Student: The target is a VapC9 PIN-like domain-containing protein from Nitrososphaerota.

Target sequence: MKVLFDASFLMLSAELGKDLISLAEDAIGEKIEPYILCDSIEELKAISKHRGKRASLAKVALKLAEKMTLIKLDLEEALEVDEKLLRASRMHGLILATIDSKLMKKARETGIPVLSVGRGLKIRLEGIIP

Starting binder sequence: QEEEEIEEIFEELEEEEKEEARSFYNFFSSFGKEEAQILFDIYLEIFEEELEELRERERSEEEEEEELEEEEENLRRRYRIFLFARRLLAQQ

Co-folded model of the target and the binder:
Amino acid sequence: MKVLFDASFLMLSAELGKDLISLAEDAIGEKIEPYILCDSIEELKAISKHRGKRASLAKVALKLAEKMTLIKLDLEEALEVDEKLLRASRMHGLILATIDSKLMKKARETGIPVLSVGRGLKIRLEGIIP
Amino acid sequence: QEEEEIEEIFEELEEEEKEEARSFYNFFSSFGKEEAQILFDIYLEIFEEELEELRERERSEEEEEEELEEEEENLRRRYRIFLFARRLLAQQ
Repeated sequence: MKVLFDASFLMLSAELGKDLISLAEDAIGEKIEPYILCDSIEELKAISKHRGKRASLAKVALKLAEKMTLIKLDLEEALEVDEKLLRASRMHGLILATIDSKLMKKARETGIPVLSVGRGLKIRLEGIIP
Repeated sequence: QEEEEIEEIFEELEEEEKEEARSFYNFFSSFGKEEAQILFDIYLEIFEEELEELRERERSEEEEEEELEEEEENLRRRYRIFLFARRLLAQQ
């Protein structure tokens, strides 16, 4: 099962100190092949250059991303990262993993399957799985 | 002297807390021993900073005392769990 993760999902995993990918695999009963955009890596790097708790958690999130397959999109650079995530998911047949409710809504409206984490670490998989 | 205080903390951990610590140890060890050490140090530093911020809020008396006590208890519990997990790594 191929899944594209955004920065928000990795930041949550870092904040909790938990392997959310393994939790998702256990809940779904399938192995996850994790992907991440170059743009999401750049978002995490930008956060990690500041000081404080959020920057420290971004460093943890970047470490988690090292195990993922990198996707480099050759699209218009003016696009928002959210739009790039939606496009990459459609182009490569990926499930989109995010905790951002705005992005989840856009994915649902455009027929992109979504993996999310709710209260109590409840894993949700929505949409038609490729 | 500090080592004796730390050992008392570990003796007071509940079995459920020790299992939680083993879960964190297993997860972070998957990145390698040196990487796991760095990650545990990051979390312990975060918890220490959050505890200090909480004490400052208590002095300012801007929030209800019951909420602050619960928040502090949760932070101290997480700190002890991560400290124990880091000890497991050092014994490897």

Tutor: All the structures and binding effects we discuss are computed, and none is measured.

Student: How does changing the binder's Ser23 to Gly and Phe27 to Leu alter the interaction?

Tutor: The predicted interaction is enhanced, and this becomes the reference, our best design so far. Both positions are in helix 2. Ser23 has no lasting target contact, whereas Gly23 grazes the target's Gly17 and Lys18. Phe27 rests against the target's Gly17, Lys18 and Asp19, and Leu27 keeps Gly17 and Asp19. Smaller side chains may let the helix settle against this loop, but neither substitution can take sole credit.

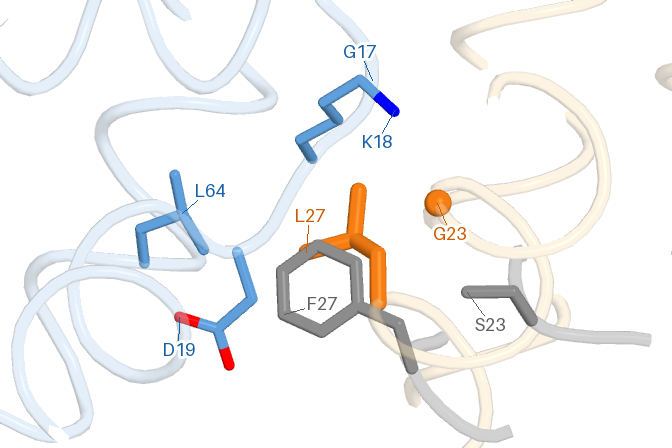
Phe27 to Leu and Ser23 to Gly near the target's Gly17, Lys18 and Asp19, with old side chains gray, new ones orange and target residues blue. Only one of the repeated predictions is pictured each time, with dashes for its possible hydrogen bonds; only those that persist from model to model count as bonds in the text.

Student: What affinity change is expected for Phe31 to Tyr with Leu39 to Ala?

Tutor: A large predicted decrease, with no reliable placement of the binder. In the reference, Phe31 sits in a loop against the target's Lys63, Leu64 and Lys67, while Leu39 in helix 3 meets Val60 and Lys63. Tyrosine adds a polar hydroxyl and alanine removes nonpolar surface, so either could spoil the fit.

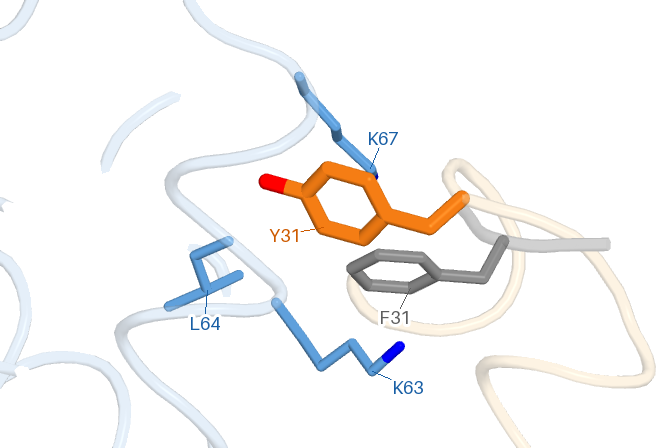
Phe31 to Tyr, overlaid on the reference pose beside the target's Lys63, Leu64 and Lys67.

Student: How do Phe24 to Met, Leu39 to Met and Ile46 to Gln compare with the reference?

Tutor: This variant probably underperforms it by far, and its binding position is uncertain. Phe24 lies against the target's Gly17, and their backbones share a hydrogen bond. Leu39 covers the target's Val60 and Lys63, and Ile46 in helix 3 covers Lys53, Ser56 and Leu57. Flexible methionines and a polar glutamine may fill these places poorly, though their effects cannot be separated.

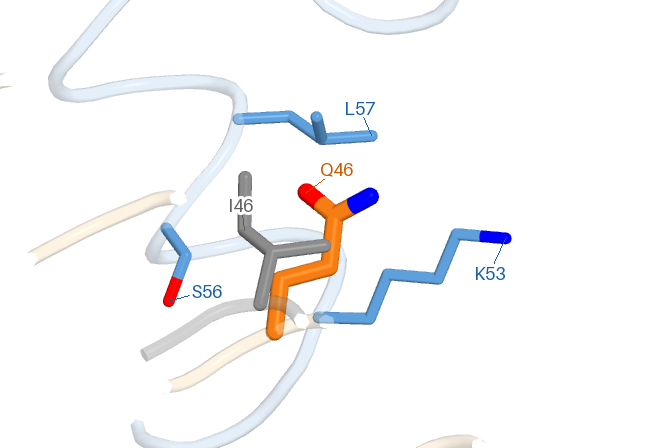
Ile46 to Gln beside the target's Lys53, Ser56 and Leu57.

Student: What do Glu20 to Gln and Glu45 to Gln do to the interaction?

Tutor: It is greatly diminished in the prediction, which finds no dependable arrangement. Glu20 in helix 2 only brushes the target's Lys18, and Glu45 in helix 3 brushes Ser56 and Lys59. Such light contacts hardly explain the loss. Removing negative charges near lysines may weaken a longer-range attraction.

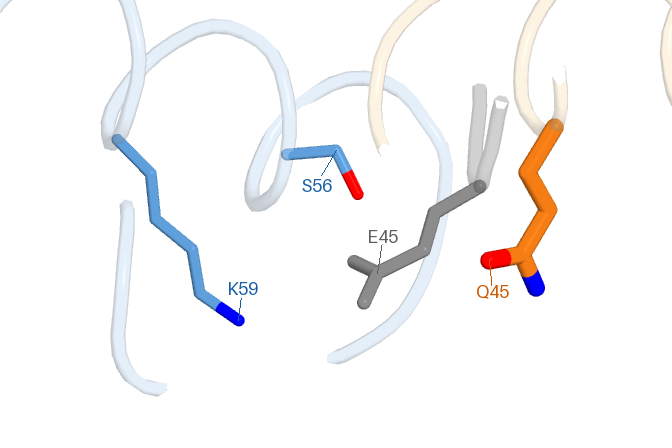
Glu45 to Gln near the target's Ser56 and Lys59.

Student: What is the expected affinity change for Glu45 to Lys with Glu50 to Pro?

Tutor: A steep predicted decrease, leaving the complex unresolved. Glu50 in helix 3 leans on the target's Lys53 and forms a salt bridge with it. Proline cannot make that bridge and tends to disrupt helices, while Lys45 would bring positive charge near the target's Lys59.

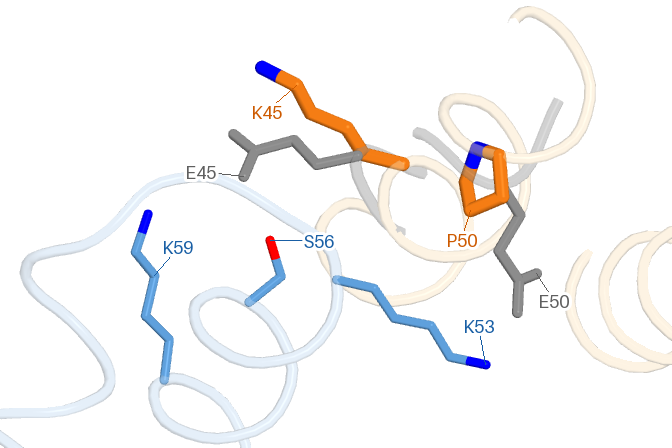
Glu50 to Pro and Glu45 to Lys, overlaid on the reference pose near the target's Lys53, Ser56 and Lys59.

Student: How does Glu45 to Met with Glu50 to Pro measure up?

Tutor: It probably falls far below the reference, again without a settled position. Methionine is neutral, so positive charge at binder position 45 cannot explain both results. Proline is a shared suspect, but both variants also give up Glu45 near the target's Lys59 and the Glu50 bridge to Lys53.

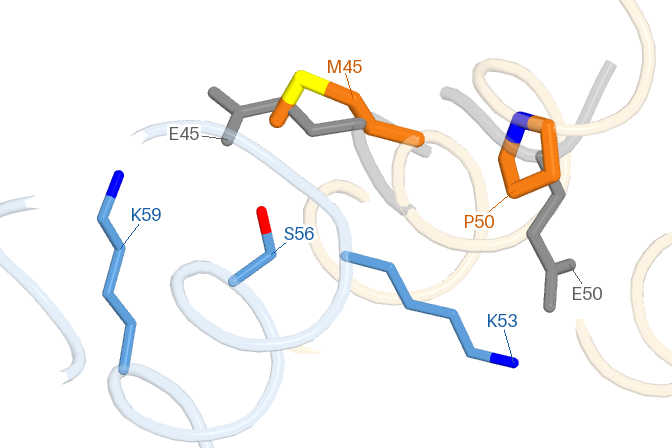
Glu50 to Pro and Glu45 to Met, overlaid on the reference pose near the target's Lys53, Ser56 and Lys59.

Student: How does Glu35 to Ala alone alter the interaction?

Tutor: The predicted interaction is sharply diminished, and no convincing complex emerges. Glu35 in helix 3 forms a salt bridge with the target's Lys63, although it also lies near the like-charged Glu66. Alanine removes both attraction and repulsion, so the bridge appears to be worth much more than the repulsion costs.

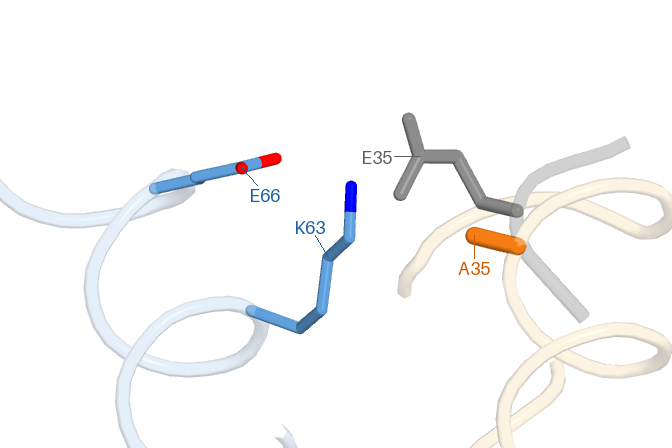
Glu35 to Ala, overlaid on the reference pose near the target's Lys63 and Glu66.

Student: And the expected affinity change for Glu35 to Asp?

Tutor: A predicted increase, making this the new reference. Asp35 keeps the salt bridge with the target's Lys63 and now also nestles against that lysine, with Glu66 still nearby. Aspartate is one carbon shorter, which seems to give a snugger fit while preserving the charge.

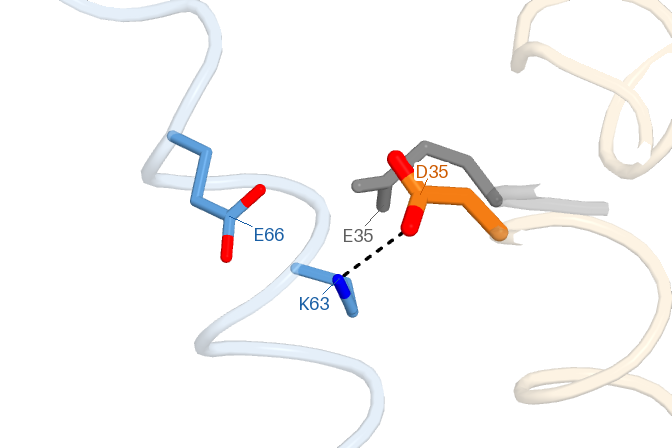
Glu35 to Asp beside the target's Lys63 and Glu66.

Student: How do Phe31 to Tyr, Glu49 to Asp and Arg78 to Leu fare against that reference?

Tutor: They probably underperform it badly, with no trustworthy docking. In the reference, Phe31 lies on the target's Lys63, Leu64 and Lys67, Glu49 in helix 3 meets Gly52, and Arg78 in helix 4 skims Glu15. Tyr31 has now appeared in two heavy losses, suggesting its hydroxyl fits poorly, but other substitutions accompany it each time.

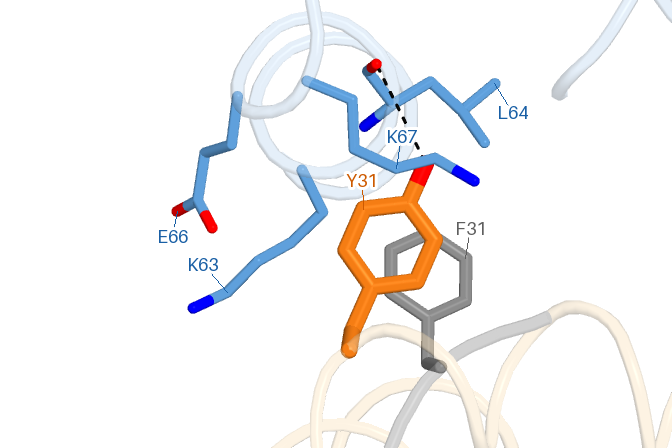
Phe31 to Tyr among the target's Lys63, Leu64, Glu66 and Lys67.

Student: What happens to the interaction with Ile46 to Met and Glu50 to Met?

Tutor: It is predicted to be much diminished, and the binder has no clear placement. Ile46 rests on the target's Lys53, Ser56 and Leu57, and Glu50 pairs with Lys53. Methionine keeps position 46 nonpolar but removes the charge at 50. This step alone cannot say which matters.

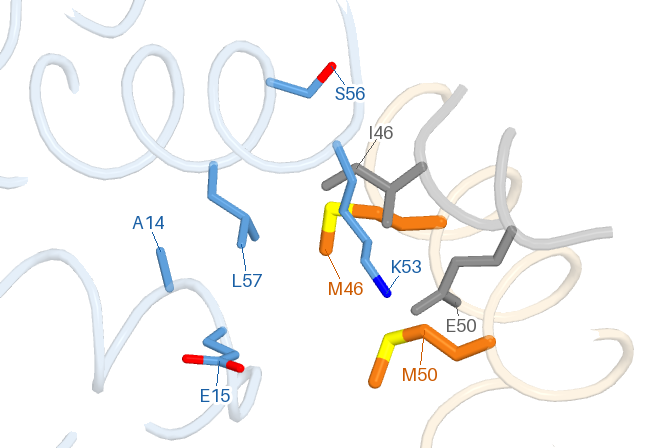
Ile46 to Met and Glu50 to Met near the target's Lys53, Ser56 and Leu57.

Student: What affinity change should we expect from Ser30 to Lys with Glu50 to Gln?

Tutor: A predicted decrease. Ser30 in helix 2 hydrogen-bonds to the target's Lys67, including through the backbone. Lys30 trades that for contact and a salt bridge with the target's Asp19. Meanwhile, Gln50 loses the bridge to Lys53 and only grazes it. The new charge pair apparently does not repay the combined losses.

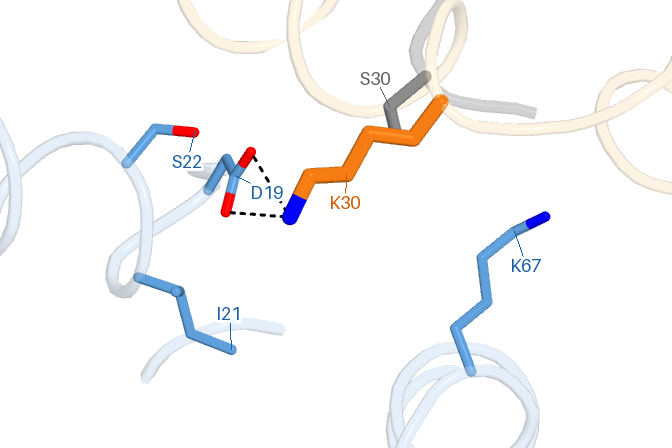
Ser30 to Lys with the target's Asp19 and Lys67.

Student: How does Ile38 to Leu with Leu39 to Ala compare with the reference?

Tutor: It probably does far worse, with the binding arrangement left in doubt. These helix 3 neighbors both touch the target's Lys63, and Leu39 also covers Val60. Alanine may be too small to cover that valine, as in the earlier Ala39 variant, though reshaping position 38 could contribute.

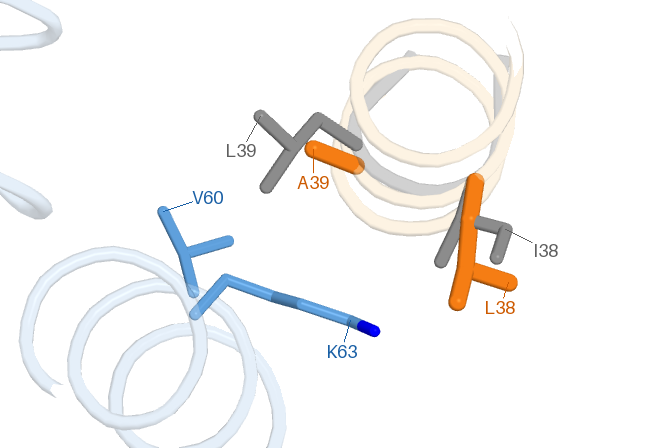
Leu39 to Ala and Ile38 to Leu beside the target's Val60 and Lys63.

Student: How do the binder's Glu17 to Asp and Ile46 to Met alter the interaction?

Tutor: The modelled interaction is enhanced, and both pass into the new reference. Position 17 in helix 2 has no lasting target contact with either residue. Met46 meets the target's Lys53, Ser56 and Leu57 just as isoleucine does, so the contacts leave the gain unexplained. Methionine can evidently fit here, which makes Met50 the likelier cause of the earlier double-methionine loss.

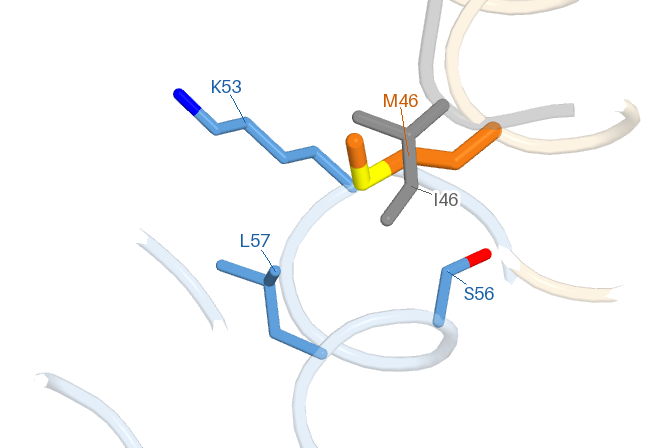
Ile46 to Met against the target's Lys53, Ser56 and Leu57.

Student: What is the expected affinity change for Leu27 to Ile with Tyr43 to Glu?

Tutor: A large predicted decrease, with no credible bound position. Leu27 lies along the target's Gly17 and Asp19. Tyr43 in helix 3 rests on the target's Val60 and hydrogen-bonds to the backbone of Ala14. Glutamate lacks that reach and would put charge beside a nonpolar surface, while isoleucine's branching near the backbone may also fit less well.

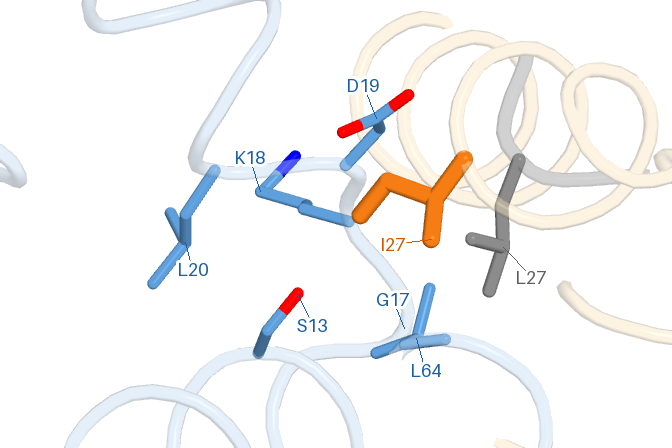
Leu27 to Ile, overlaid on the reference pose near the target's Gly17, Lys18 and Asp19.

Student: How would you rate Phe31 to Trp with Ile38 to Lys?

Tutor: It probably trails the reference by a wide margin, and its placement is unreliable. Phe31 and Ile38 both lie against the target's Lys63, with Phe31 also reaching Leu64 and Lys67. Tryptophan may be too bulky, and Lys38 would set one positive charge beside another.

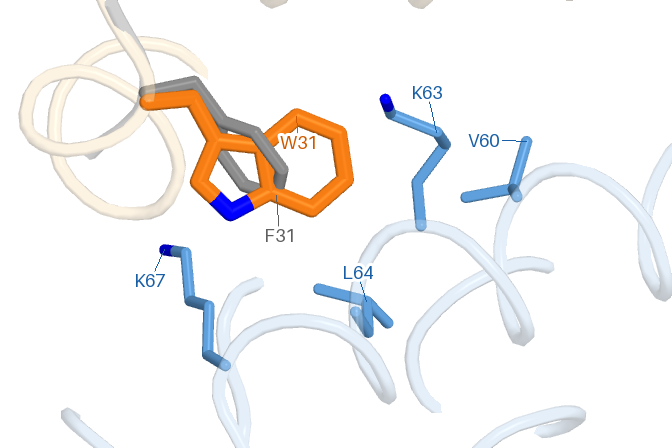
Phe31 to Trp, overlaid on the reference pose near the target's Val60, Lys63, Leu64 and Lys67.

Student: What do Phe31 to Gln and Glu50 to Asp do to the interaction?

Tutor: The computed interaction is greatly diminished. Gln31 only skims the target's Lys63 and Lys67 and loses Leu64, whereas Asp50 retains both contact and salt bridge with Lys53. Elsewhere, the binder's Arg78 loses its hydrogen bond to the backbone of the target's Glu15. The missing ring is the likelier cause, since glutamine offers far less nonpolar surface.

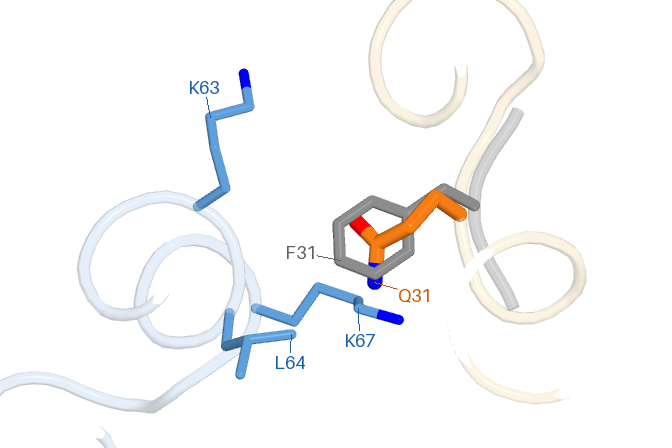
Phe31 to Gln beside the target's Lys63, Leu64 and Lys67.

Student: What affinity change is expected from the binder's Lys18 to Arg, Leu39 to Val and Phe82 to Val?

Tutor: A predicted increase, and all three join the reference. Positions 18 in helix 2 and 82 in helix 4 have no persistent target contact before or after. Val39 keeps leucine's contacts with the target's Val60 and Lys63, and the binder's Leu27 gains contact with the target's Lys18. The binder may sit a little differently, but no single substitution can be credited.

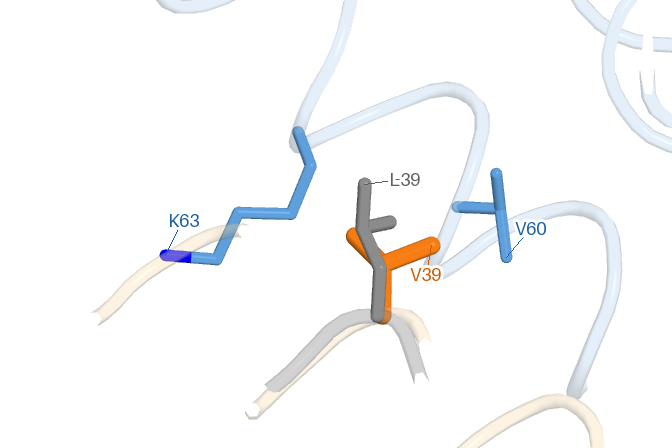
Leu39 to Val beside the target's Val60 and Lys63.

Student: How do Ile9 to Leu, Leu44 to Glu and Glu65 to Arg compare with the reference?

Tutor: They probably underperform it. These positions, in helices 1, 3 and 4 respectively, have no lasting target contact in either design, so the interface offers no explanation. An effect on the binder's own fold or charge distribution is possible.

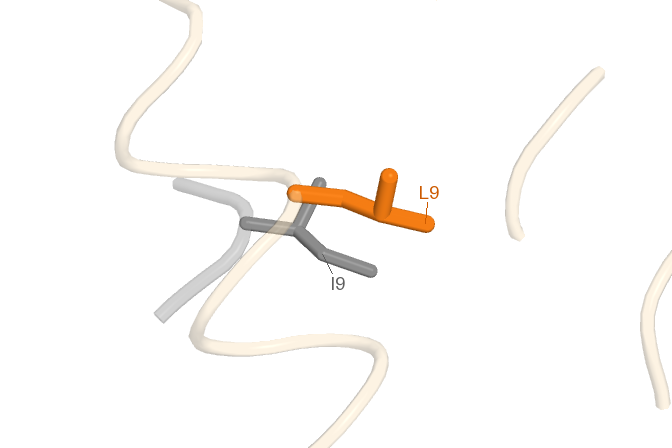
Ile9 to Leu, with no target residue near enough to draw.

Student: How do Glu20 to Tyr, Phe31 to Leu and Glu50 to Leu alter the interaction?

Tutor: The predicted interaction is much diminished. Tyr20 loses glutamate's light touch on the target's Lys18. Leu31 merely brushes the target's Lys63 and Leu64 and no longer reaches Lys67, and the binder's Ser30 loses a hydrogen bond to that lysine. Leu50 still lies against the target's Lys53, as Glu50 does. Leucine seems an incomplete replacement for the ring at 31, though the lost negative charges may also count.

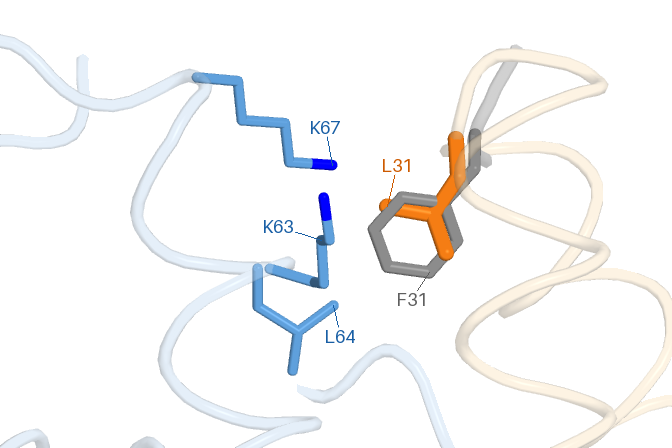
Phe31 to Leu beside the target's Lys63, Leu64 and Lys67.

Student: Which design is best overall?

Tutor: The one carrying Glu17 to Asp, Lys18 to Arg, Ser23 to Gly, Phe27 to Leu, Glu35 to Asp, Leu39 to Val, Ile46 to Met and Phe82 to Val. It is predicted to bind far better than the starting design, and its interface is modelled with confidence.

Final binder sequence: QEEEEIEEIFEELEEEDREEARGFYNLFSSFGKEDAQIVFDIYLEMFEEELEELRERERSEEEEEEELEEEEENLRRRYRIVLFARRLLAQQ

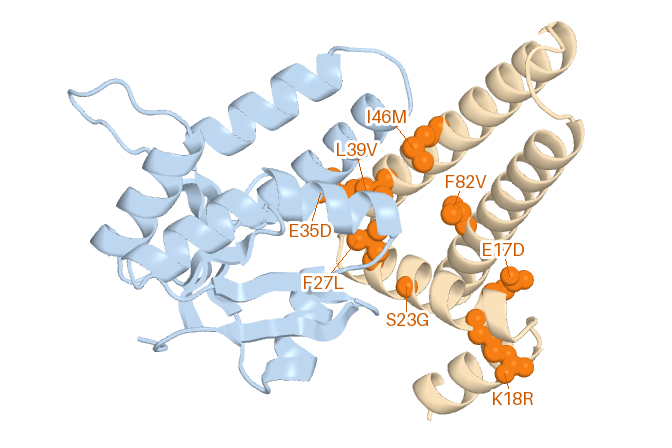
The whole final complex, with the target pale blue, the binder pale orange and side chains that differ from the start as orange spheres.

Student: So what does this target want from a binder?

Tutor: The predictions favor nonpolar side chains along the target's lysine-rich helix, with acidic partners for its lysines. The clearest evidence is at binder position 35, the only one changed alone. Facing the target's Lys63, aspartate is preferred to glutamate, and alanine does far worse.

Along that helix, they favor Phe31 against the target's Lys63, Leu64 and Lys67, Ile38 on Lys63, Val39 on Val60 and Lys63, Ile42 on Ser56, Lys59 and Val60, and Met46 on Lys53, Ser56 and Leu57. Glu50 stays beside the target's Lys53, although the final model shows contact without a salt bridge.

Against the target's loop from Gly17 to Asp19, the favored design has Gly23, Phe24 and Leu27, with backbone hydrogen bonds from binder Phe24 to target Gly17 and binder Glu19 to target Lys18. Further hydrogen bonds join the binder's Ser30 to Lys67, and its Tyr43 and Arg78 to the backbones of Ala14 and Glu15 respectively.

The predictions discourage replacing Phe31, shrinking position 39 to alanine, putting proline at 50, giving up the hydrogen bonding of Ser30 or Tyr43, and removing acidic side chains near the target's lysines. Apart from position 35, these cautions rest on combined substitutions, so each is an inference about which change does the harm.